Interviewer: The starting design is a 66-residue minibinder against a phosphopantetheine attachment site family protein from Mycobacteriales.

The target sequence, possibly one domain of that protein: MDLTAVEDIILGFLAEDDGCPIDELRQELLAGGRDLPVDSLLAVEVLVRVQNATGVKLPANPDTALALRSVRGFAMAVFSRLRGTEFGSQPA

The starting binder: SFYSMISLKEIAELKQFIHNLREGLKPLRKAAEGGDKELLRQIKFAENLIEGFKKVVRRAENAHRN

The predicted pose of the binder on its target:
């Protein structure tokens, strides 16, 4: 699963809640670089859904809150943890 | 429904998330006393997320009562 696939998962959940076509959201939230249009409740619902769909658990810290400001930042945080899992990290 | 699908373990994790976020905001609020607008914006976004987490927890707990 690559970064684009994670972005599409996030956009899919947002589109489902908005009833908005996913292509419009992609243009506004990824291409336009706009902050997530969430006050608080939608972002948390999407976080829970994304964690369940990917199996990733994001850490409970302010850096995670900062990542949730944008679809790109959110997707990067999730993808980073997926890459660590997929590559089977070899500790020193 | 979304809230009935959230397990009791996930509710506990969300509560811990809220607690850790609140604790992490205390030093950020101190740092922002000088009027750093970007930091204040980050704090406000995190405060809104905390309220969202609380609402999700409350709704999930209510879903489990039934």
């Amino acid at each position: 699963m690559d970064l684009t696939a994670v972005e599409d998962i996030i956009l899919g959940f947002l589109a489902e809640d908005d009833g908005c076509p996913i292509d419009e959201l992609r243009q506004e939230l990824l291409a336009g670089g706009r902050d997530l249009p969430v006050d608080s409740l939608l972002a948390v619902e999407v976080l829970v859904r994304v964690q369940n769909a990917t199996g990733v658990k994001l850490p409970a810290n302010p850096d995670t809150a900062l990542a949730l400001r944008s679809v790109r930042g959110f997707a990067m945080a999730v993808f980073s943890r997926l890459r660590g899992t997929e590559f089977g990290s070899q500790p020193a | 429904s979304f809230y009935s699908m959230i397990s009791l373990k996930e509710i506990a994790e969300l509560k811990q998330f809220i607690h850790n976020l609140r604790e992490g905001l205390k030093p950020l609020r101190k740092a922002a006393e000088g009027g750093d607008k970007e930091l204040l914006r980050q704090i406000k976004f995190a405060e809104n997320l905390i309220e969202g987490f609380k609402k999700v927890v409350r709704r999930a707990e209510n879903a489990h009562r039934n």

How does it sit?

Designer: Every structure and binding effect here comes from computation, not measurement. Two binder helices lie against a mostly helical surface. On the first, Phe17 and Leu21 cover target Ala60, Pro62, Thr64 and Ala65, and Glu13 forms a salt bridge with target Lys57. On the second, Phe45 and Leu49 meet target Leu68, while Phe53 and Val56 meet target Val44. The binder's N-terminal loop adds contacts through Phe2 and Tyr3.

Interviewer: All mutations are in the binder, and each round is compared with the parent sequence, the best so far. What do p.Phe2Arg and p.Arg41Gln do together?

Designer: Computed binding goes down. Phe2 rests against target Glu45, Val48 and Arg49, whereas binder Arg41, in the second helix, has no lasting contact. The variant cannot be placed reliably. Trading a ring for a positive charge near target Arg49 may hurt, but the two mutations are not separated.

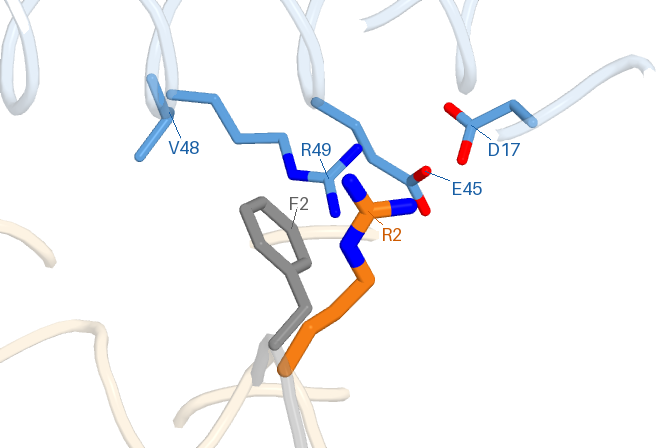
Binder p.Phe2Arg is laid onto the earlier pose, with the old side chain gray, the new one orange, and target Asp17, Glu45, Val48 and Arg49 blue. Dashes in these pictures mark polar contacts in a single prediction; the text follows the consensus of the predictions, so the two can differ.

Interviewer: What about p.Gly52Arg, in the second helix?

Designer: It is predicted to be damaging. Gly52 only grazes target Ser40, Leu41 and Val44, and with arginine the binder's placement becomes uncertain. Glycine has no side chain, so it may allow a close approach that arginine obstructs.

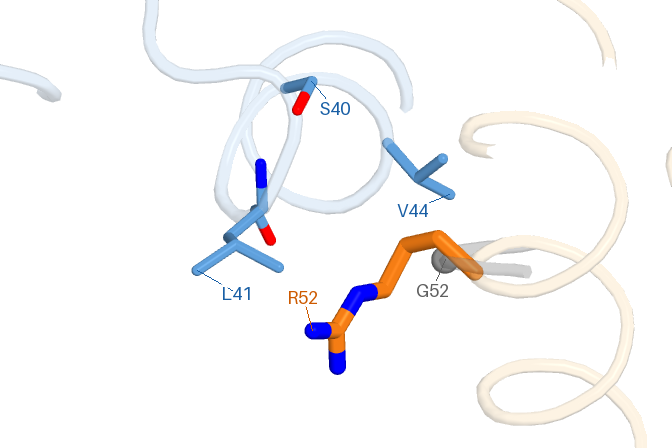
Binder p.Gly52Arg is shown with target Ser40, Leu41 and Val44.

Interviewer: And p.Phe2Tyr with p.Phe17Asn?

Designer: That variant is a poorer predicted binder, with no dependable pose. Besides the loop change, it replaces the ring lying against target Ala60 and Thr64 with a small polar amide. That probably buries less surface, though either mutation could contribute.

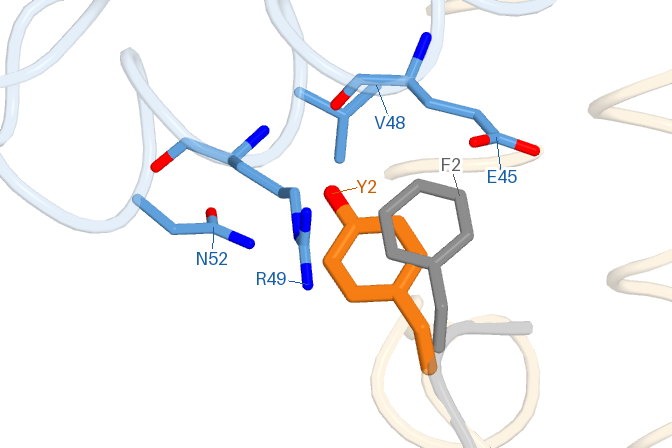
Binder p.Phe2Tyr is overlaid on the earlier pose beside target Glu45, Val48, Arg49 and Asn52.

Interviewer: How do p.Phe2Gln and p.Lys55Gln fare?

Designer: Together they lower computed binding. The ring beside target Val48 is gone, as is a second-helix lysine that only brushes target Leu41. The new contacts are uncertain. Losing the ring seems the likelier cause, but that is an inference.

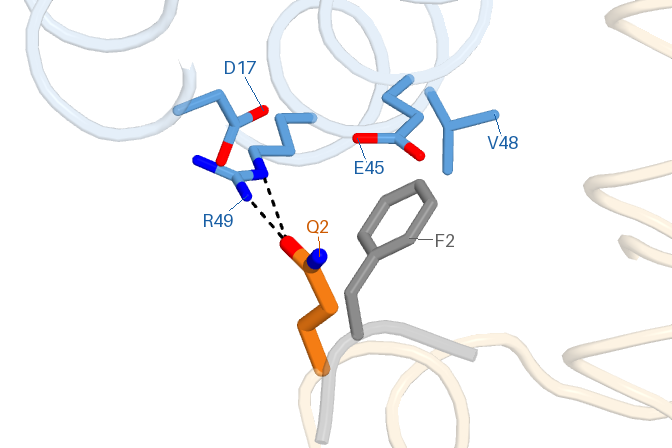
Binder p.Phe2Gln appears with target Asp17, Glu45, Val48 and Arg49.

Interviewer: What does p.Tyr3Trp do in the loop?

Designer: Computed binding falls. Tyr3 hydrogen-bonds to target Glu45, while the tryptophan variant finds no convincing position. Tryptophan is bulkier and lacks the hydroxyl, so it may be unable to reproduce that bond.

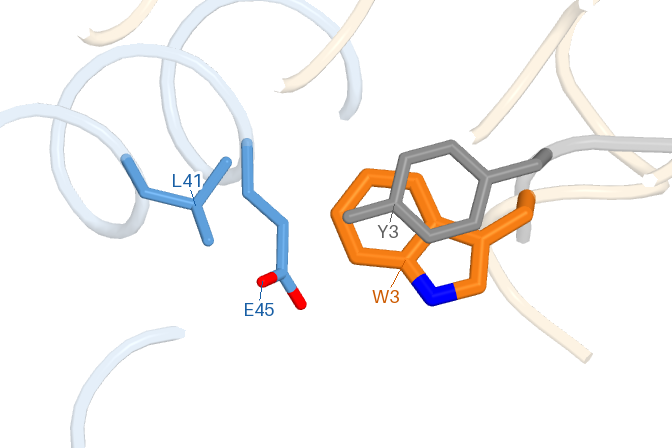
Binder p.Tyr3Trp is drawn with target Leu41 and Glu45.

Interviewer: Next come p.Gln42Tyr and p.Gly52Thr, both in the second helix.

Designer: The pair is predicted to be damaging, and the complex is poorly defined. Gln42 lies against target Leu66, where tyrosine may fit badly. Branched threonine could crowd target Ser40, Leu41 and Val44, consistent with the arginine result, but neither mutation is isolated.

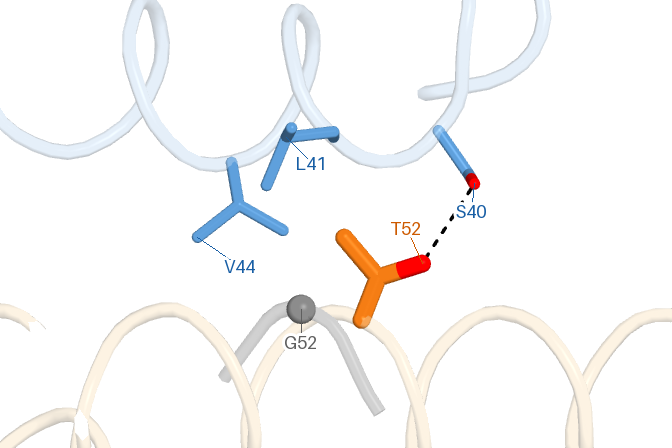
Binder p.Gly52Thr is shown beside target Ser40, Leu41 and Val44.

Interviewer: What happens with p.Phe2Tyr alone?

Designer: It makes a poorer predicted binder. Just a hydroxyl is added to the ring facing target Glu45, Val48 and Arg49, yet no reliable pose remains. The site may prefer a wholly nonpolar ring, which also fits the arginine and glutamine variants. It also means the earlier paired loss cannot be pinned on p.Phe17Asn.

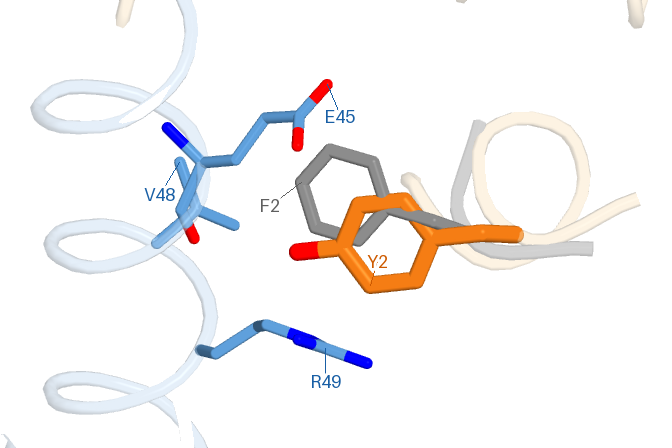
Binder p.Phe2Tyr is superimposed on the earlier pose with target Glu45, Val48 and Arg49.

Interviewer: And p.Ile6Phe, further along that loop?

Designer: Computed binding goes down. Ile6 has no persistent target partner, and the variant's placement is unclear, so the contacts do not explain this result.

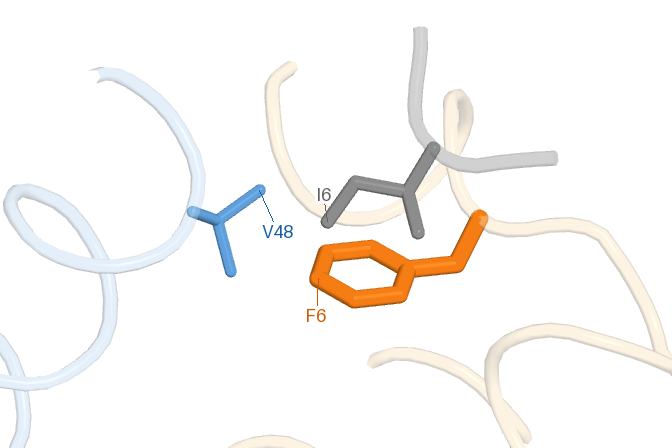
Binder p.Ile6Phe appears with target Val48.

Interviewer: How about p.Phe53Lys, in the second helix?

Designer: That mutation is predicted to be damaging. Phe53 covers target Val44 and Leu47, and no trustworthy arrangement emerges with lysine. Burying a charge against those hydrophobic side chains is probably costly.

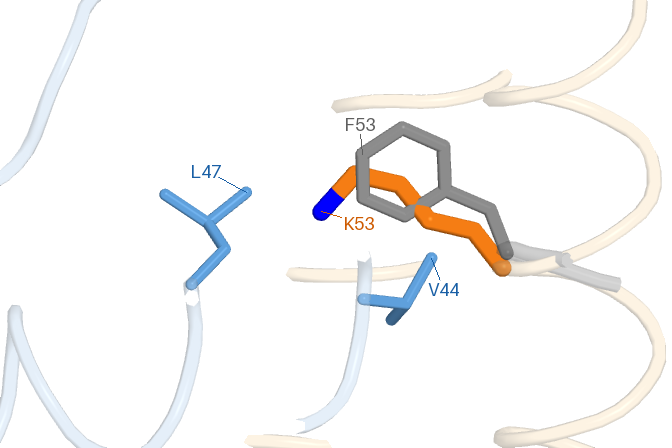
Binder p.Phe53Lys is drawn beside target Val44 and Leu47.

Interviewer: And p.Leu21Tyr, in the first helix?

Designer: The result is a poorer predicted binder. Leu21 fits against target Pro62 and Ala65, where tyrosine may be too long or too polar, although its contacts cannot be read with confidence. The starting design remains the parent sequence.

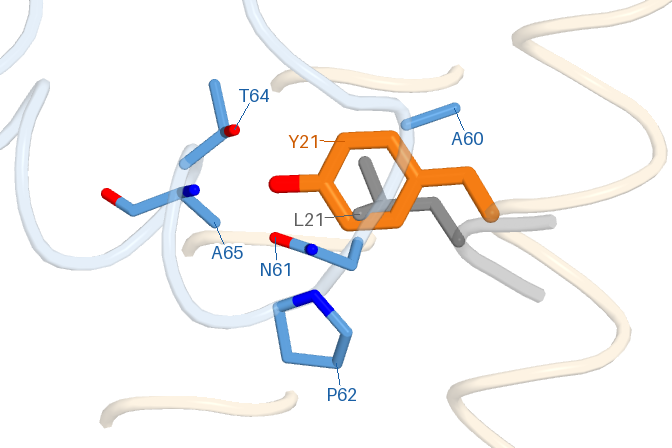
Binder p.Leu21Tyr is shown with target Ala60, Asn61, Pro62, Thr64 and Ala65.

Interviewer: What comes of p.Asn48Glu with p.Lys55Thr, in the second helix?

Designer: Computed binding goes up, and both mutations enter the parent sequence. Glu48 keeps the backbone hydrogen bond that asparagine makes with target Ser40. Thr55 settles against target Leu41, which lysine only skims, and binder Leu25 gains contact with target Pro62. Threonine's methyl group may suit the leucine, but this round alone cannot divide the credit.

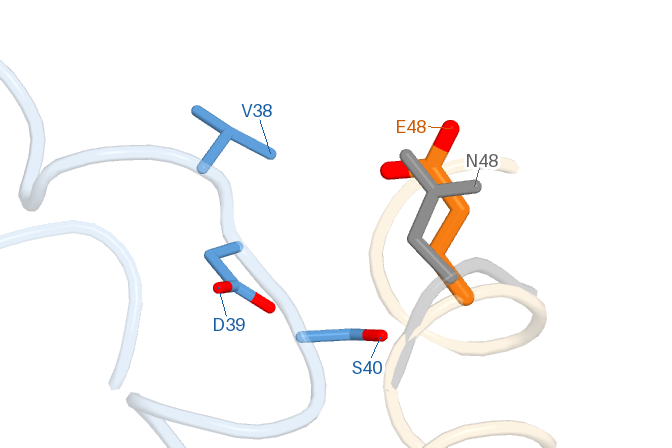
Binder p.Asn48Glu appears beside target Val38, Asp39 and Ser40.

Interviewer: What does p.Phe17Trp do in the first helix?

Designer: It gives a far better predicted binder and is carried forward. In the parent sequence, Phe17 touches target Pro59, Ala60 and Thr64. Tryptophan keeps those and also reaches target Leu47 and Ala65, suggesting that its larger ring fills a mostly nonpolar hollow more completely.

Nearby, binder Asn20 gains a hydrogen bond to the backbone of target Ala60, and binder Leu49 meets target Val44. The gain comes despite binder Leu21 losing target Asn61, and binder Leu25 and Leu28 losing target Pro62.

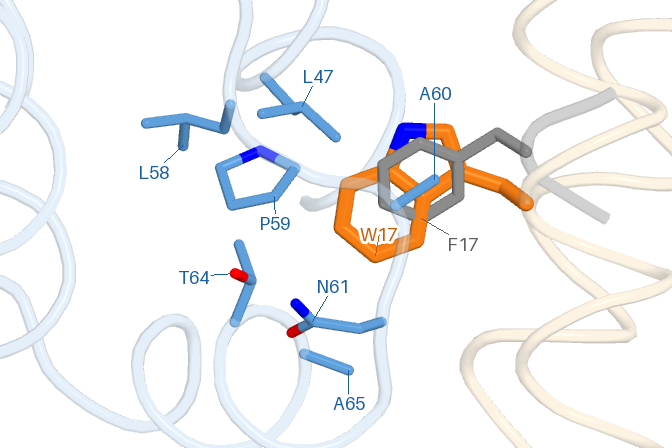
Binder p.Phe17Trp is shown among target Leu47, Pro59, Ala60, Thr64 and Ala65.

Interviewer: What about p.Glu48Asn, which restores the starting residue?

Designer: It is predicted to be tolerated, with essentially no change, and the parent sequence keeps Glu48. Either residue makes the backbone hydrogen bond with target Ser40, so the charge seems unimportant. That points to Thr55 as the source of the earlier paired gain, although Trp17 is now present too.

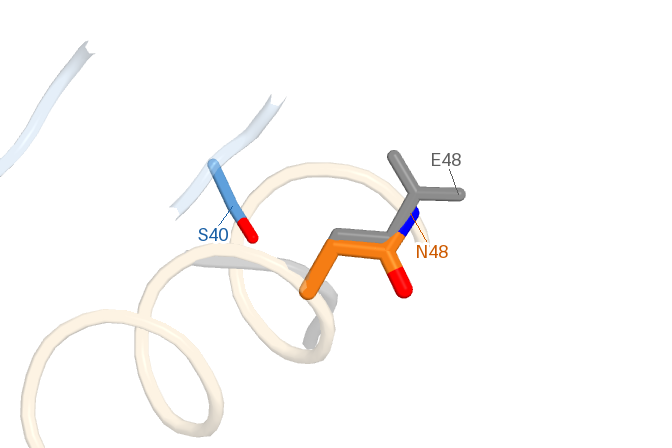
Binder p.Glu48Asn is drawn with target Ser40.

Interviewer: And p.Trp17Leu?

Designer: Computed binding drops sharply, so Trp17 stays. Tryptophan spans from target Leu47 to the Pro59 and Ala60 loop and on to Thr64 and Ala65, whereas the leucine variant has no settled pose. Leucine is hydrophobic too, so size and a broad, flat ring probably matter, consistent with tryptophan also outdoing phenylalanine.

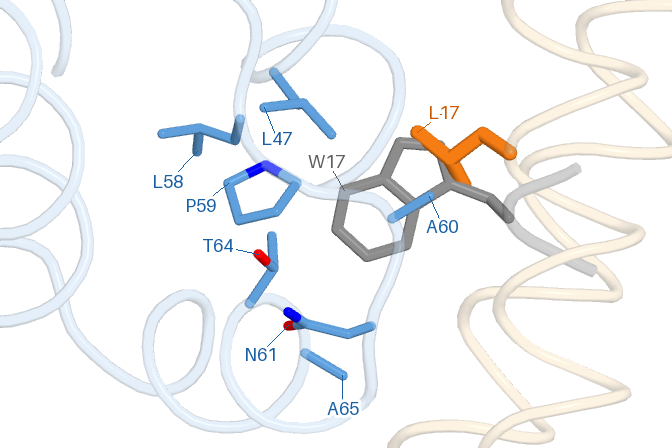
Binder p.Trp17Leu is shown among target Leu47, Pro59, Ala60, Thr64 and Ala65.

Interviewer: How does p.Ala46Ile fare in the second helix?

Designer: It is predicted to be advantageous and joins the parent sequence. Alanine makes no consistent target contact, while isoleucine reaches target Pro62 and Leu66, plausibly filling a nonpolar gap. Binder Phe45 also gains target Leu66 and binder Leu21 regains target Asn61, though binder Asn20 loses its packing against target Ala60.

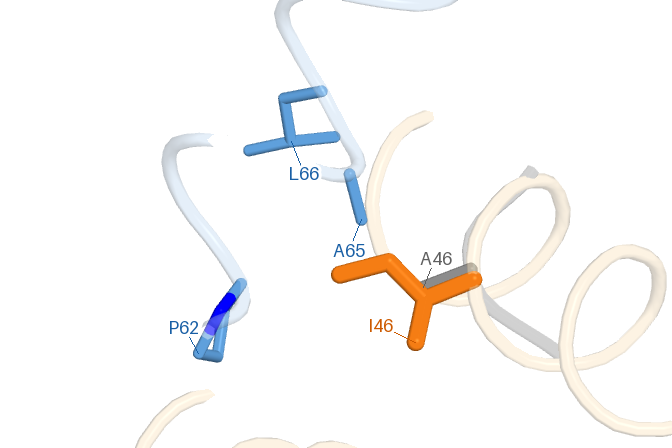
Binder p.Ala46Ile appears with target Pro62, Ala65 and Leu66.

Interviewer: And p.Ile46Val at the same position?

Designer: Computed binding stays about level, and the parent sequence keeps Ile46. Valine loses target Pro62 but still touches target Leu66, which suggests that reaching the leucine supplies much of the benefit.

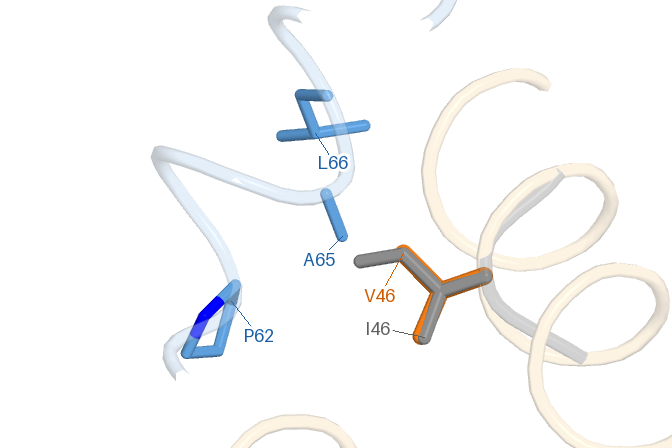
Binder p.Ile46Val appears with target Pro62, Ala65 and Leu66.

Interviewer: Which design ranks highest overall?

Designer: The one carrying p.Phe17Trp, p.Ala46Ile, p.Asn48Glu and p.Lys55Thr. It is a far better predicted binder than the start, with a confidently modelled interface.

Its sequence: SFYSMISLKEIAELKQWIHNLREGLKPLRKAAEGGDKELLRQIKFIEELIEGFKTVVRRAENAHRN

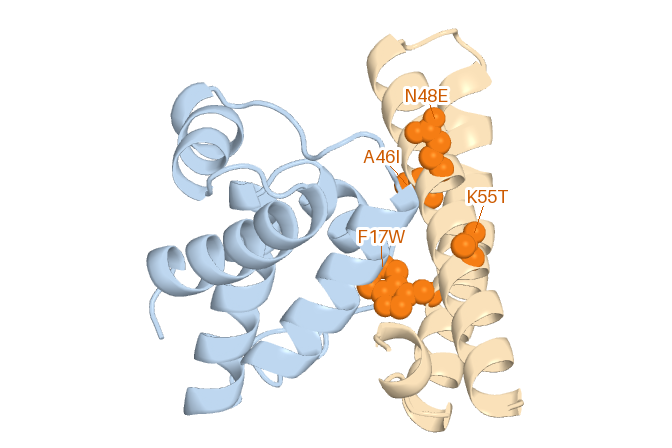
The whole final complex shows the target in pale blue and the binder in pale orange, with side chains that differ from the start as orange spheres.

Interviewer: So what does this target want from a binder?

Designer: The predictions favor nonpolar side chains sized to each site. Above all, they favor tryptophan at binder position 17, between target Leu47 and the stretch from Pro59 to Ala65. They also favor isoleucine or valine at 46 against target Leu66, and probably threonine at 55 against target Leu41.

They support keeping binder Phe2 by target Val48, binder Leu21 by target Pro62 and Ala65, and binder Phe53 over target Val44 and Leu47. Among polar contacts, binder Tyr3 suits target Glu45, while position 48 accepts glutamate or asparagine. Modelled salt bridges join binder Glu13 and Glu38 to target Lys57 and Arg69 respectively, but no round tests them.

On the binder, the predictions argue against a smaller residue at 17, added polarity at 2, a charge at 53, bulkier aromatic residues at 3, 6 or 21, and probably much bulk in place of Gly52.